# A helical minibinder against an Aneurinibacillus DUF3813 protein

The target is a DUF3813 domain-containing protein from Aneurinibacillus, possibly a single domain of it. The site is a mostly helical surface rich in glutamine and charged residues, and a 68-residue minibinder meets it with its second and third helices. All structures and changes in binding described here are computed, and none has been checked by measurement.

Target sequence: MRNQLVQDAQQSLNNAFQAVSQLEGTPNEKQVMNSARNAMEHARRAIEQVRSHGEEQTVDEMERQIEQLQARFESAQDDSAKHIN

Starting binder: SEEALKKLKAMSPEELKKNSREIMDFLSDQLSAVAKLMASGGEEAEELEKIAQEIQQIQQRVFLALAQ

In silico complex, binder last:
Amino acid sequence: MRNQLVQDAQQSLNNAFQAVSQLEGTPNEKQVMNSARNAMEHARRAIEQVRSHGEEQTVDEMERQIEQLQARFESAQDDSAKHIN
Amino acid sequence: SEEALKKLKAMSPEELKKNSREIMDFLSDQLSAVAKLMASGGEEAEELEKIAQEIQQIQQRVFLALAQ
């Protein structure tokens, strides 16, 4: 049970990582931006499932990873706004 | 970086757990570099995908070691 939740959350993180990386390569695409936002939101929910089972060290590291992705997402949005201008 | 990945693959769960922050930061940097190269559309995409999978497998081992 615990290992499956950790695996599911890590898969969600991997999906979010790929979606944010795609956004960084194509920052003007609204569908790509929405996909990255949705993938990160999904990963956050999966991480909360891991937290509910008391895996604090794993959750702390997963949250560090999702916060790094959030920063990259915000940076890609800034680059898109500057590119349009 | 292939030599560094070999070292990480050989690490025990205890070693991964003790050094998890540094290992995860390194793996994230490597995965970002691979993703950037894959986005450039080179013909080496299949090899880059394999490297990305190896990095993600090590990340999984770190998360599972932290969960134990």

Each round mutates the baseline, the best binder so far, and mutations are carried forward only where stated.

## The binder's C-terminal end and the adjacent part of helix 2

Round 1 changes Arg21 to Asp and Leu66 to Asn, and the calculation strongly disfavors the pair. In the baseline, binder Arg21 lies against target Arg64 despite their like charge, while Leu66 rests on target Gln57, Thr58 and Glu61. The variant cannot be placed reliably, so its contacts are unknown.

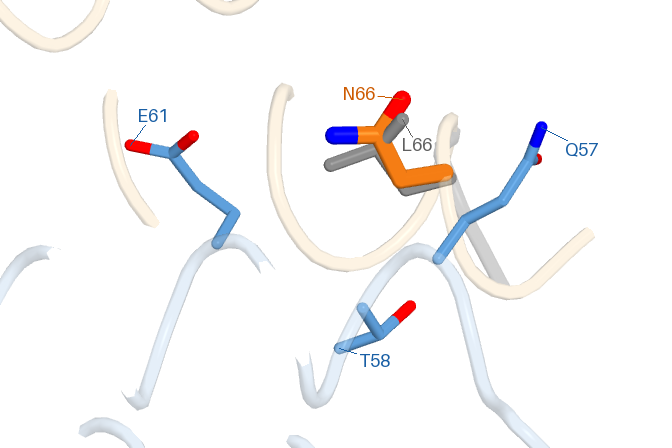
Leu66 to Asn, overlaid on the earlier pose, with the old side chain gray, the new one orange, and target Gln57, Thr58 and Glu61 blue. The close-ups each come from a single predicted structure, whose polar contacts are dashed; only those that persist from model to model count as bonds in the text.

Round 2, Phe63 to Tyr with Ala67 to Lys, is predicted to be neutral. Tyrosine keeps the ring's contacts with target Gln10, Thr58, Glu61 and Met62 but loses Leu13. Binder position 67 trades a backbone hydrogen bond to target Thr58 for a hydrogen bond to Asn3 and a salt bridge with Glu55. Gains and losses may cancel.

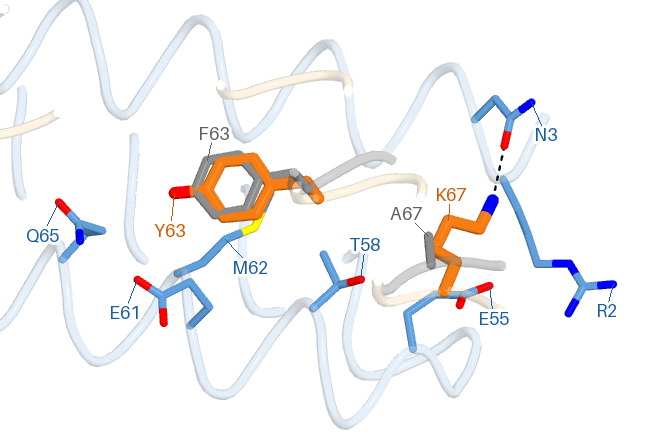
Phe63 to Tyr and Ala67 to Lys, with target Asn3, Glu55, Thr58, Glu61 and Met62.

In round 3, Ser28 to Ala with Phe63 to Lys is expected to give a much weaker binder. No dependable pose emerges. Alanine lacks the hydroxyl that bonds to target Gln65, and lysine may fit poorly beside the nonpolar target residues Leu13 and Met62.

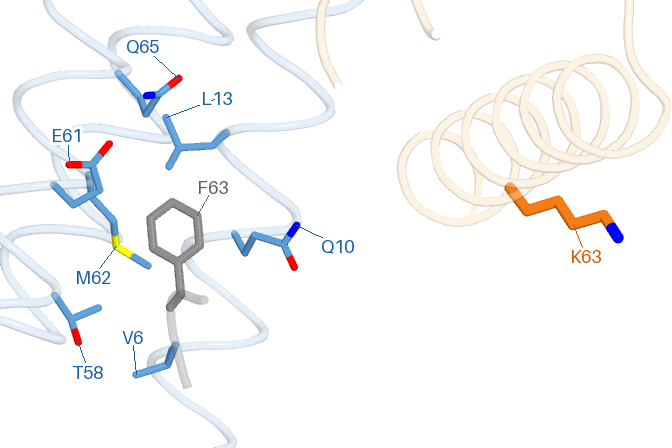
Phe63 to Lys, overlaid on the earlier pose, among target Gln10, Leu13, Thr58 and Met62.

Round 4 combines Asp25 to Tyr with Phe63 to Arg and underperforms badly in silico. Its binding geometry is uncertain. Removing the acid that pairs with target Arg64, or placing a charge where the aromatic ring sits, could each be costly.

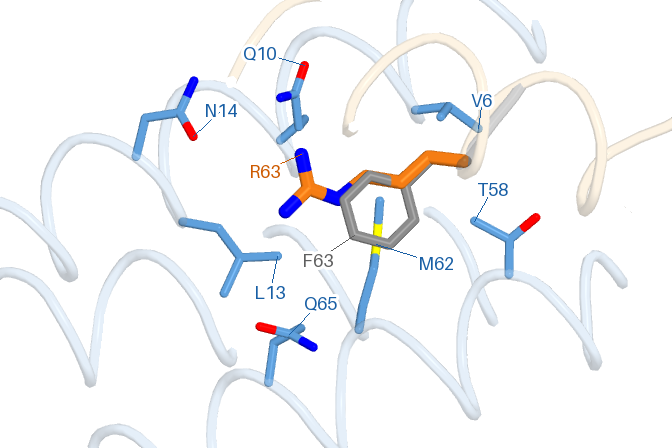
Phe63 to Arg, overlaid on the earlier pose, near target Val6, Gln10, Leu13 and Met62.

Phe63 to Trp, alone in round 5, is predicted to be deleterious. There is no trustworthy pose to inspect, but tyrosine's tolerance in round 2 suggests that this spot accepts a single ring more readily than a bulky double one.

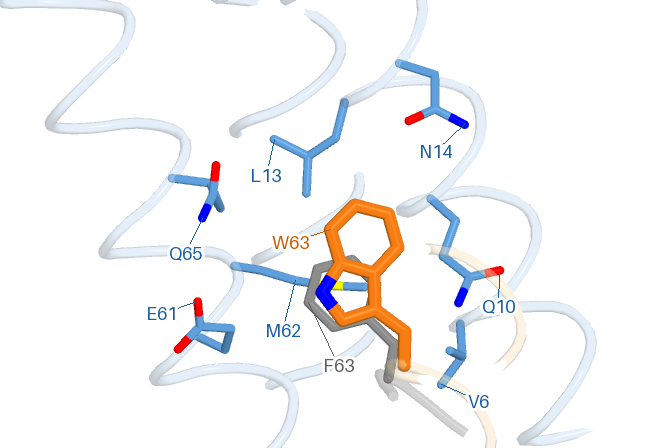
Phe63 to Trp, with target Val6, Gln10, Leu13 and Met62.

## Along helix 2

In round 6, the calculation disfavors Arg21 to Leu. The mutation removes a like-charge pairing with target Arg64, yet leaves the binder without a well-defined position. Arginine's reach or charge may suit the acidic target residues nearby.

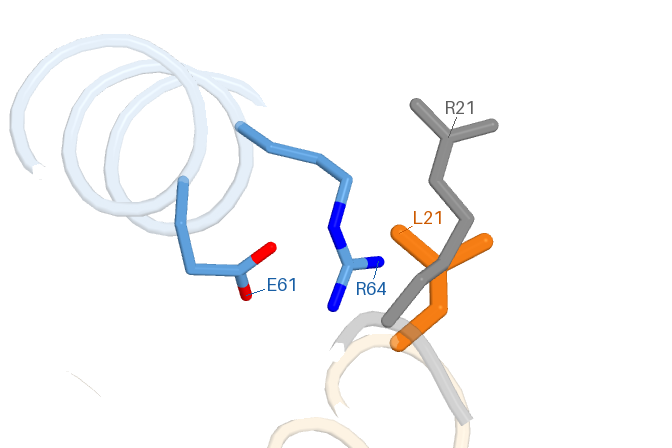
Arg21 to Leu, beside target Glu61 and Arg64.

Round 7 changes Met24 to His, and the variant is expected to be a weaker binder. Methionine lies along target Glu61 and Gln65. A shorter, more polar ring may follow those side chains less well, although the new pose is too uncertain to tell.

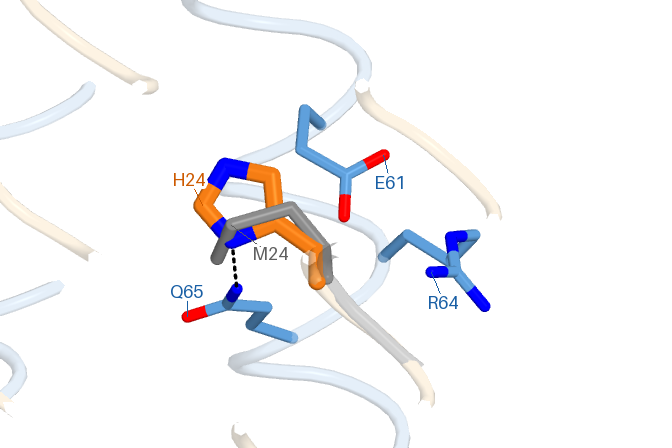
Met24 to His, with target Glu61, Arg64 and Gln65.

Ser32 to Ile, in round 8, is strongly favored by the calculation. Serine hydrogen-bonds to target Arg72, whereas isoleucine sits against both Arg72 and Phe17. Covering an aromatic ring with a nonpolar side chain is probably worth more than a hydrogen bond that water could also supply. Ile32 joins the baseline.

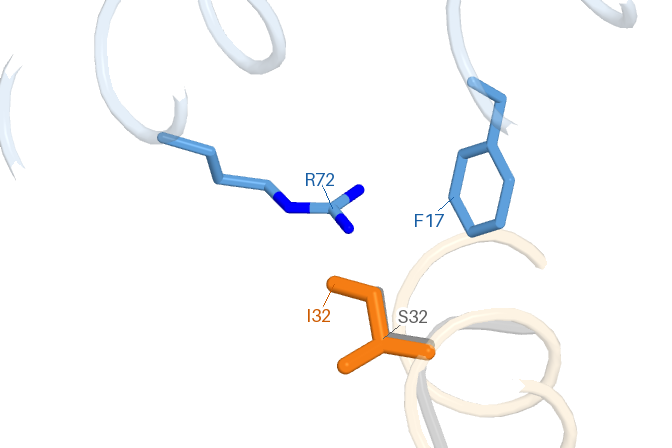
Ser32 to Ile, with target Phe17 and Arg72.

## Helix 3 and its neighbors

Round 9 pairs Lys17 to His with Phe63 to Gln and is predicted to be highly deleterious. Binder Lys17 hydrogen-bonds to target Gln57 in the baseline, and the variant yields no reliable complex. Loss of the ring at position 63 is again a plausible cause, but it is not isolated.

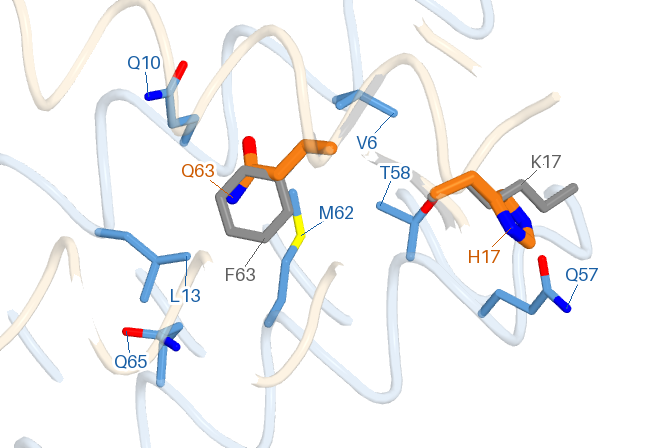
Phe63 to Gln and Lys17 to His, overlaid on the earlier pose, with target Gln10, Leu13, Gln57 and Met62.

Gln56 to Tyr and Leu64 to Ile, in round 10, perform about as well as the baseline in silico. Tyrosine leans on target Asn14 as glutamine does. Isoleucine only grazes target Asn3, Val6 and Gln7, where leucine makes firmer contact with Asn3 and Val6. Neither mutation is kept.

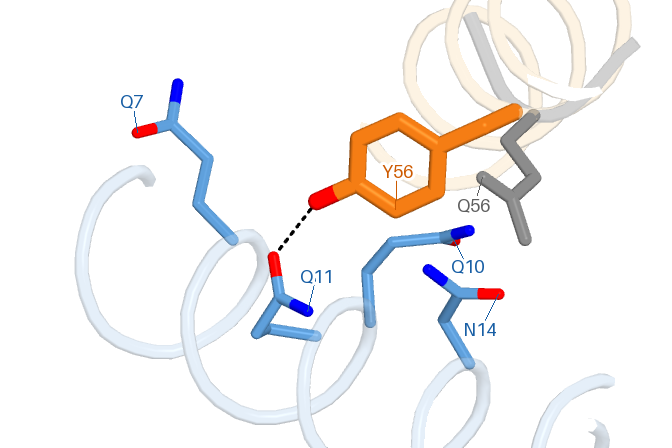
Gln56 to Tyr, facing target Gln7, Gln10, Gln11 and Asn14.

Round 11, Leu66 to Gln with Ala67 to Ser, is expected to make a far weaker binder. The original residues cover target Glu55, Gln57, Thr58 and Glu61. The new contacts cannot be assigned, but polar replacements may be less suited to the carbon-rich parts of those side chains.

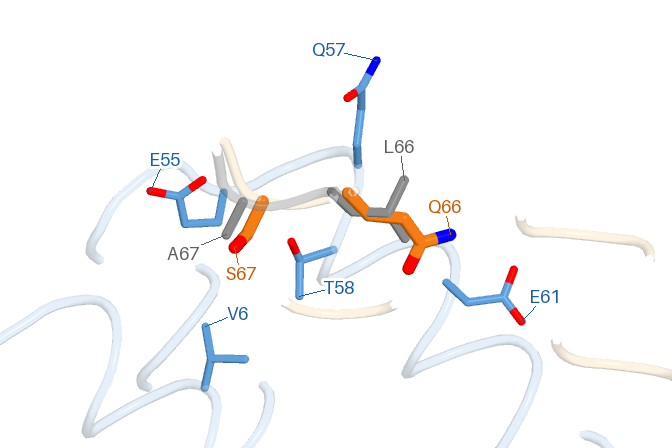
Leu66 to Gln and Ala67 to Ser, overlaid on the earlier pose, with target Glu55, Gln57, Thr58 and Glu61.

## Around target Asn14, Phe17 and Gln18

Round 12 changes Leu31 to Tyr and Ile51 to Glu, and the pair is predicted to be beneficial. Binder position 31 shifts from target Phe17 to Asn14, a polar neighbor that may suit tyrosine. Position 51 has no consistent target contact before or after. Elsewhere, binder Ser28 gains target Phe17, binder Met24 and Ser28 release target Gln65, and binder Ile32 exchanges target Arg72 for Ser21. Binder Arg21 also gains a backbone hydrogen bond to target Arg64. The benefit may come from this wider adjustment, and both mutations are carried forward.

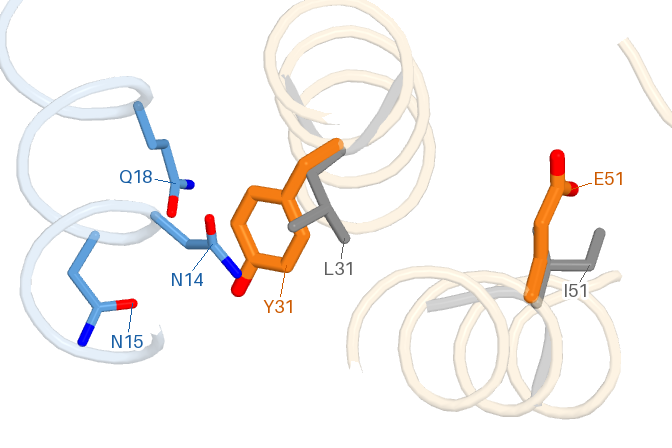
Leu31 to Tyr and Ile51 to Glu, with the old binder overlaid on the new pose and target Asn14, Asn15 and Gln18 drawn.

In round 13, Tyr31 to Phe with Leu66 to Val underperforms by a wide margin in silico. Phenylalanine still meets target Asn14, and valine rests on target Gln57, where leucine now only brushes Gln57, Thr58 and Glu61. Binder Arg21 loses its backbone hydrogen bond. The missing hydroxyl may matter, but these modest differences do not explain so large a drop.

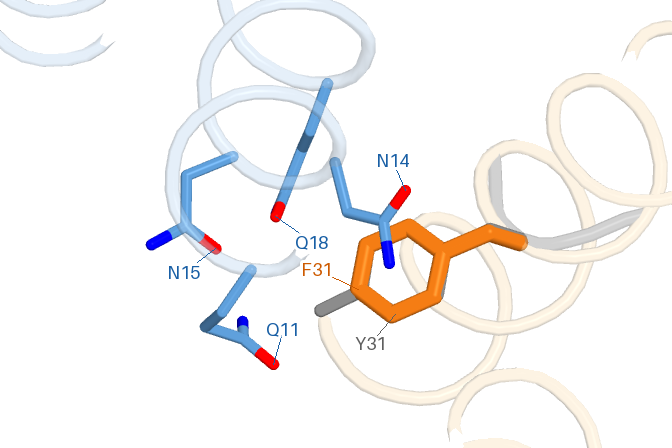
Tyr31 to Phe, with target Gln11, Asn14, Asn15 and Gln18.

Round 14, Ala35 to Val, is disfavored by the calculation. Both side chains touch target Gln18, and binder Asp25 gains a hydrogen bond to target Gln68. The contacts leave the result unexplained, though crowding or valine's lower helix propensity could contribute.

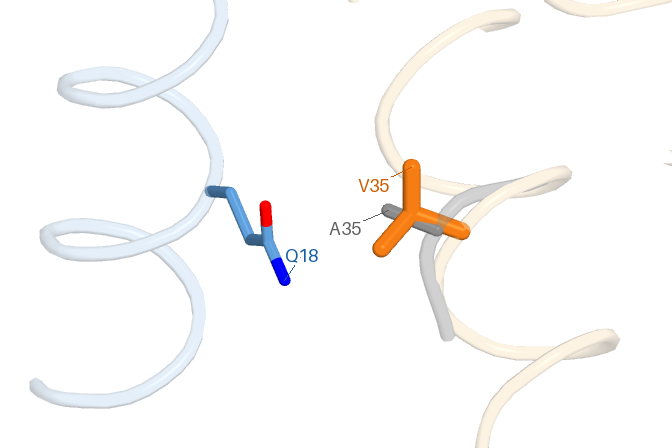
Ala35 to Val, beside target Gln18.

With Ser28 to Thr and Gln60 to Val, round 15 outperforms the baseline in silico. Threonine stays on target Phe17 and brings an extra methyl group, while valine settles against target Gln7, which glutamine hardly reaches. Binder Tyr31 gains target Phe17, and binder Arg21 trades its backbone hydrogen bond for a salt bridge with target Glu61. On the other hand, binder Asp25 approaches that same acid and binder Ile32 loses target Ser21. Closer nonpolar packing may tip the balance, though neither mutation can be credited alone. Both enter the baseline.

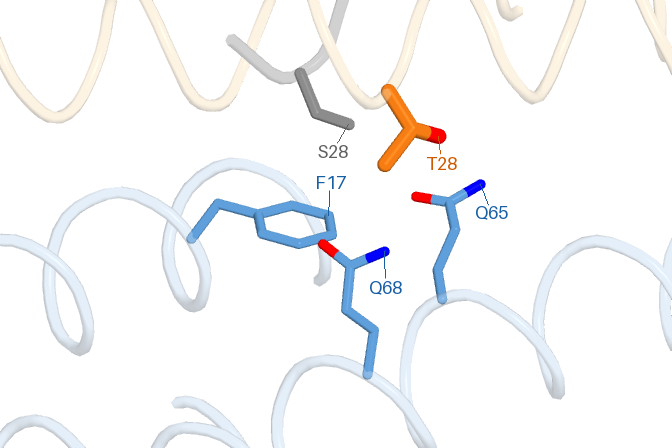
Ser28 to Thr, with target Phe17, Gln65 and Gln68.

Round 16 changes Arg21 to Met and Gln56 to Glu, which together are predicted to be strongly deleterious. Methionine stays against target Arg64 but cannot form arginine's salt bridges with Asp60 and Glu61. Glutamate still touches target Gln11 but loses the hydrogen bonds to Gln11 and Asn14, perhaps because its side chain lacks a donor. Binder Tyr31 also loses a hydrogen bond to target Gln18, and binder Ala39 leaves target Ser21 and Gln22.

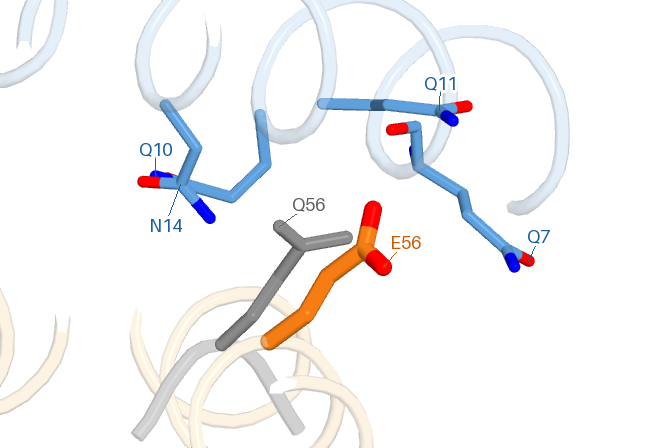
Gln56 to Glu, facing target Gln7, Gln10, Gln11 and Asn14.

A much weaker binder is expected from round 17's Ile32 to Val and Ala35 to Leu.

Both positions keep their target partners, Phe17 and Gln18 respectively. However, binder Tyr31 loses its contact with target Phe17 and its hydrogen bond to Gln18, and binder Arg21 loses its salt bridge with target Glu61. Less bulk at position 32 and more at 35 may tilt the helix, and new contacts from helix 3 to target Gln10 and Leu13 apparently do not compensate.

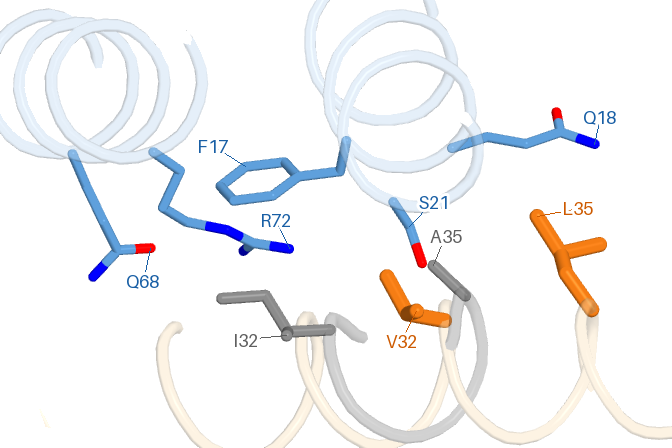
Ile32 to Val and Ala35 to Leu, with target Phe17, Gln18, Ser21 and Arg72.

## The whole interface

The best design is the one from round 15, carrying Ser28 to Thr, Leu31 to Tyr, Ser32 to Ile, Ile51 to Glu and Gln60 to Val. It is expected to be a much stronger binder than the starting design, and its interface is predicted with confidence.

Final binder: SEEALKKLKAMSPEELKKNSREIMDFLTDQYIAVAKLMASGGEEAEELEKEAQEIQQIQVRVFLALAQ

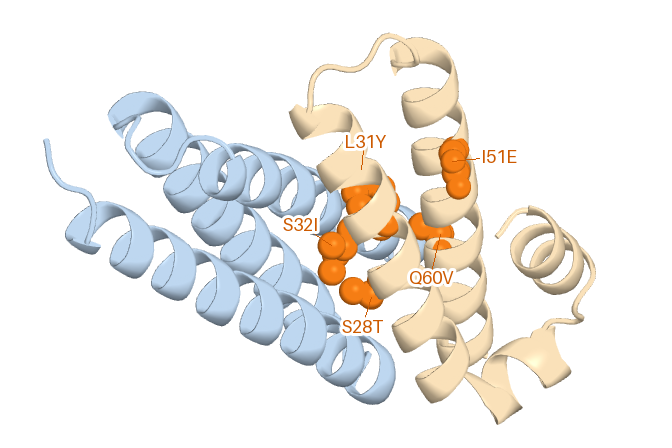
The final complex, with the target pale blue, the binder pale orange and the side chains that differ from the start as orange spheres.

The predictions favor a binder that covers target Phe17, here with Thr28, Tyr31 and Ile32. The clearest evidence is for isoleucine at position 32, the only gain traced to a single mutation. Binder Tyr31 also hydrogen-bonds to target Gln18, and neighboring position 35 fares best as a small alanine.

On binder helix 3, they favor a single aromatic ring at position 63, set against target Gln10, Thr58, Glu61 and Met62. Tryptophan is disfavored there, and every paired change placing lysine, arginine or glutamine there does far worse. Nonpolar Val60 and Leu66 flank the ring, and Leu66 seems worth keeping, although it is never mutated alone.

Polar partners complete the modelled interface. Binder Gln56 and Gln59 hydrogen-bond to the target's Gln10, Gln11 and Asn14 patch, binder Arg21 pairs with target Asp60 and Glu61, and binder Asp25 pairs with target Arg64. The predictions argue against replacing binder Met24 with histidine, and against removing Arg21 simply because a like charge sits nearby.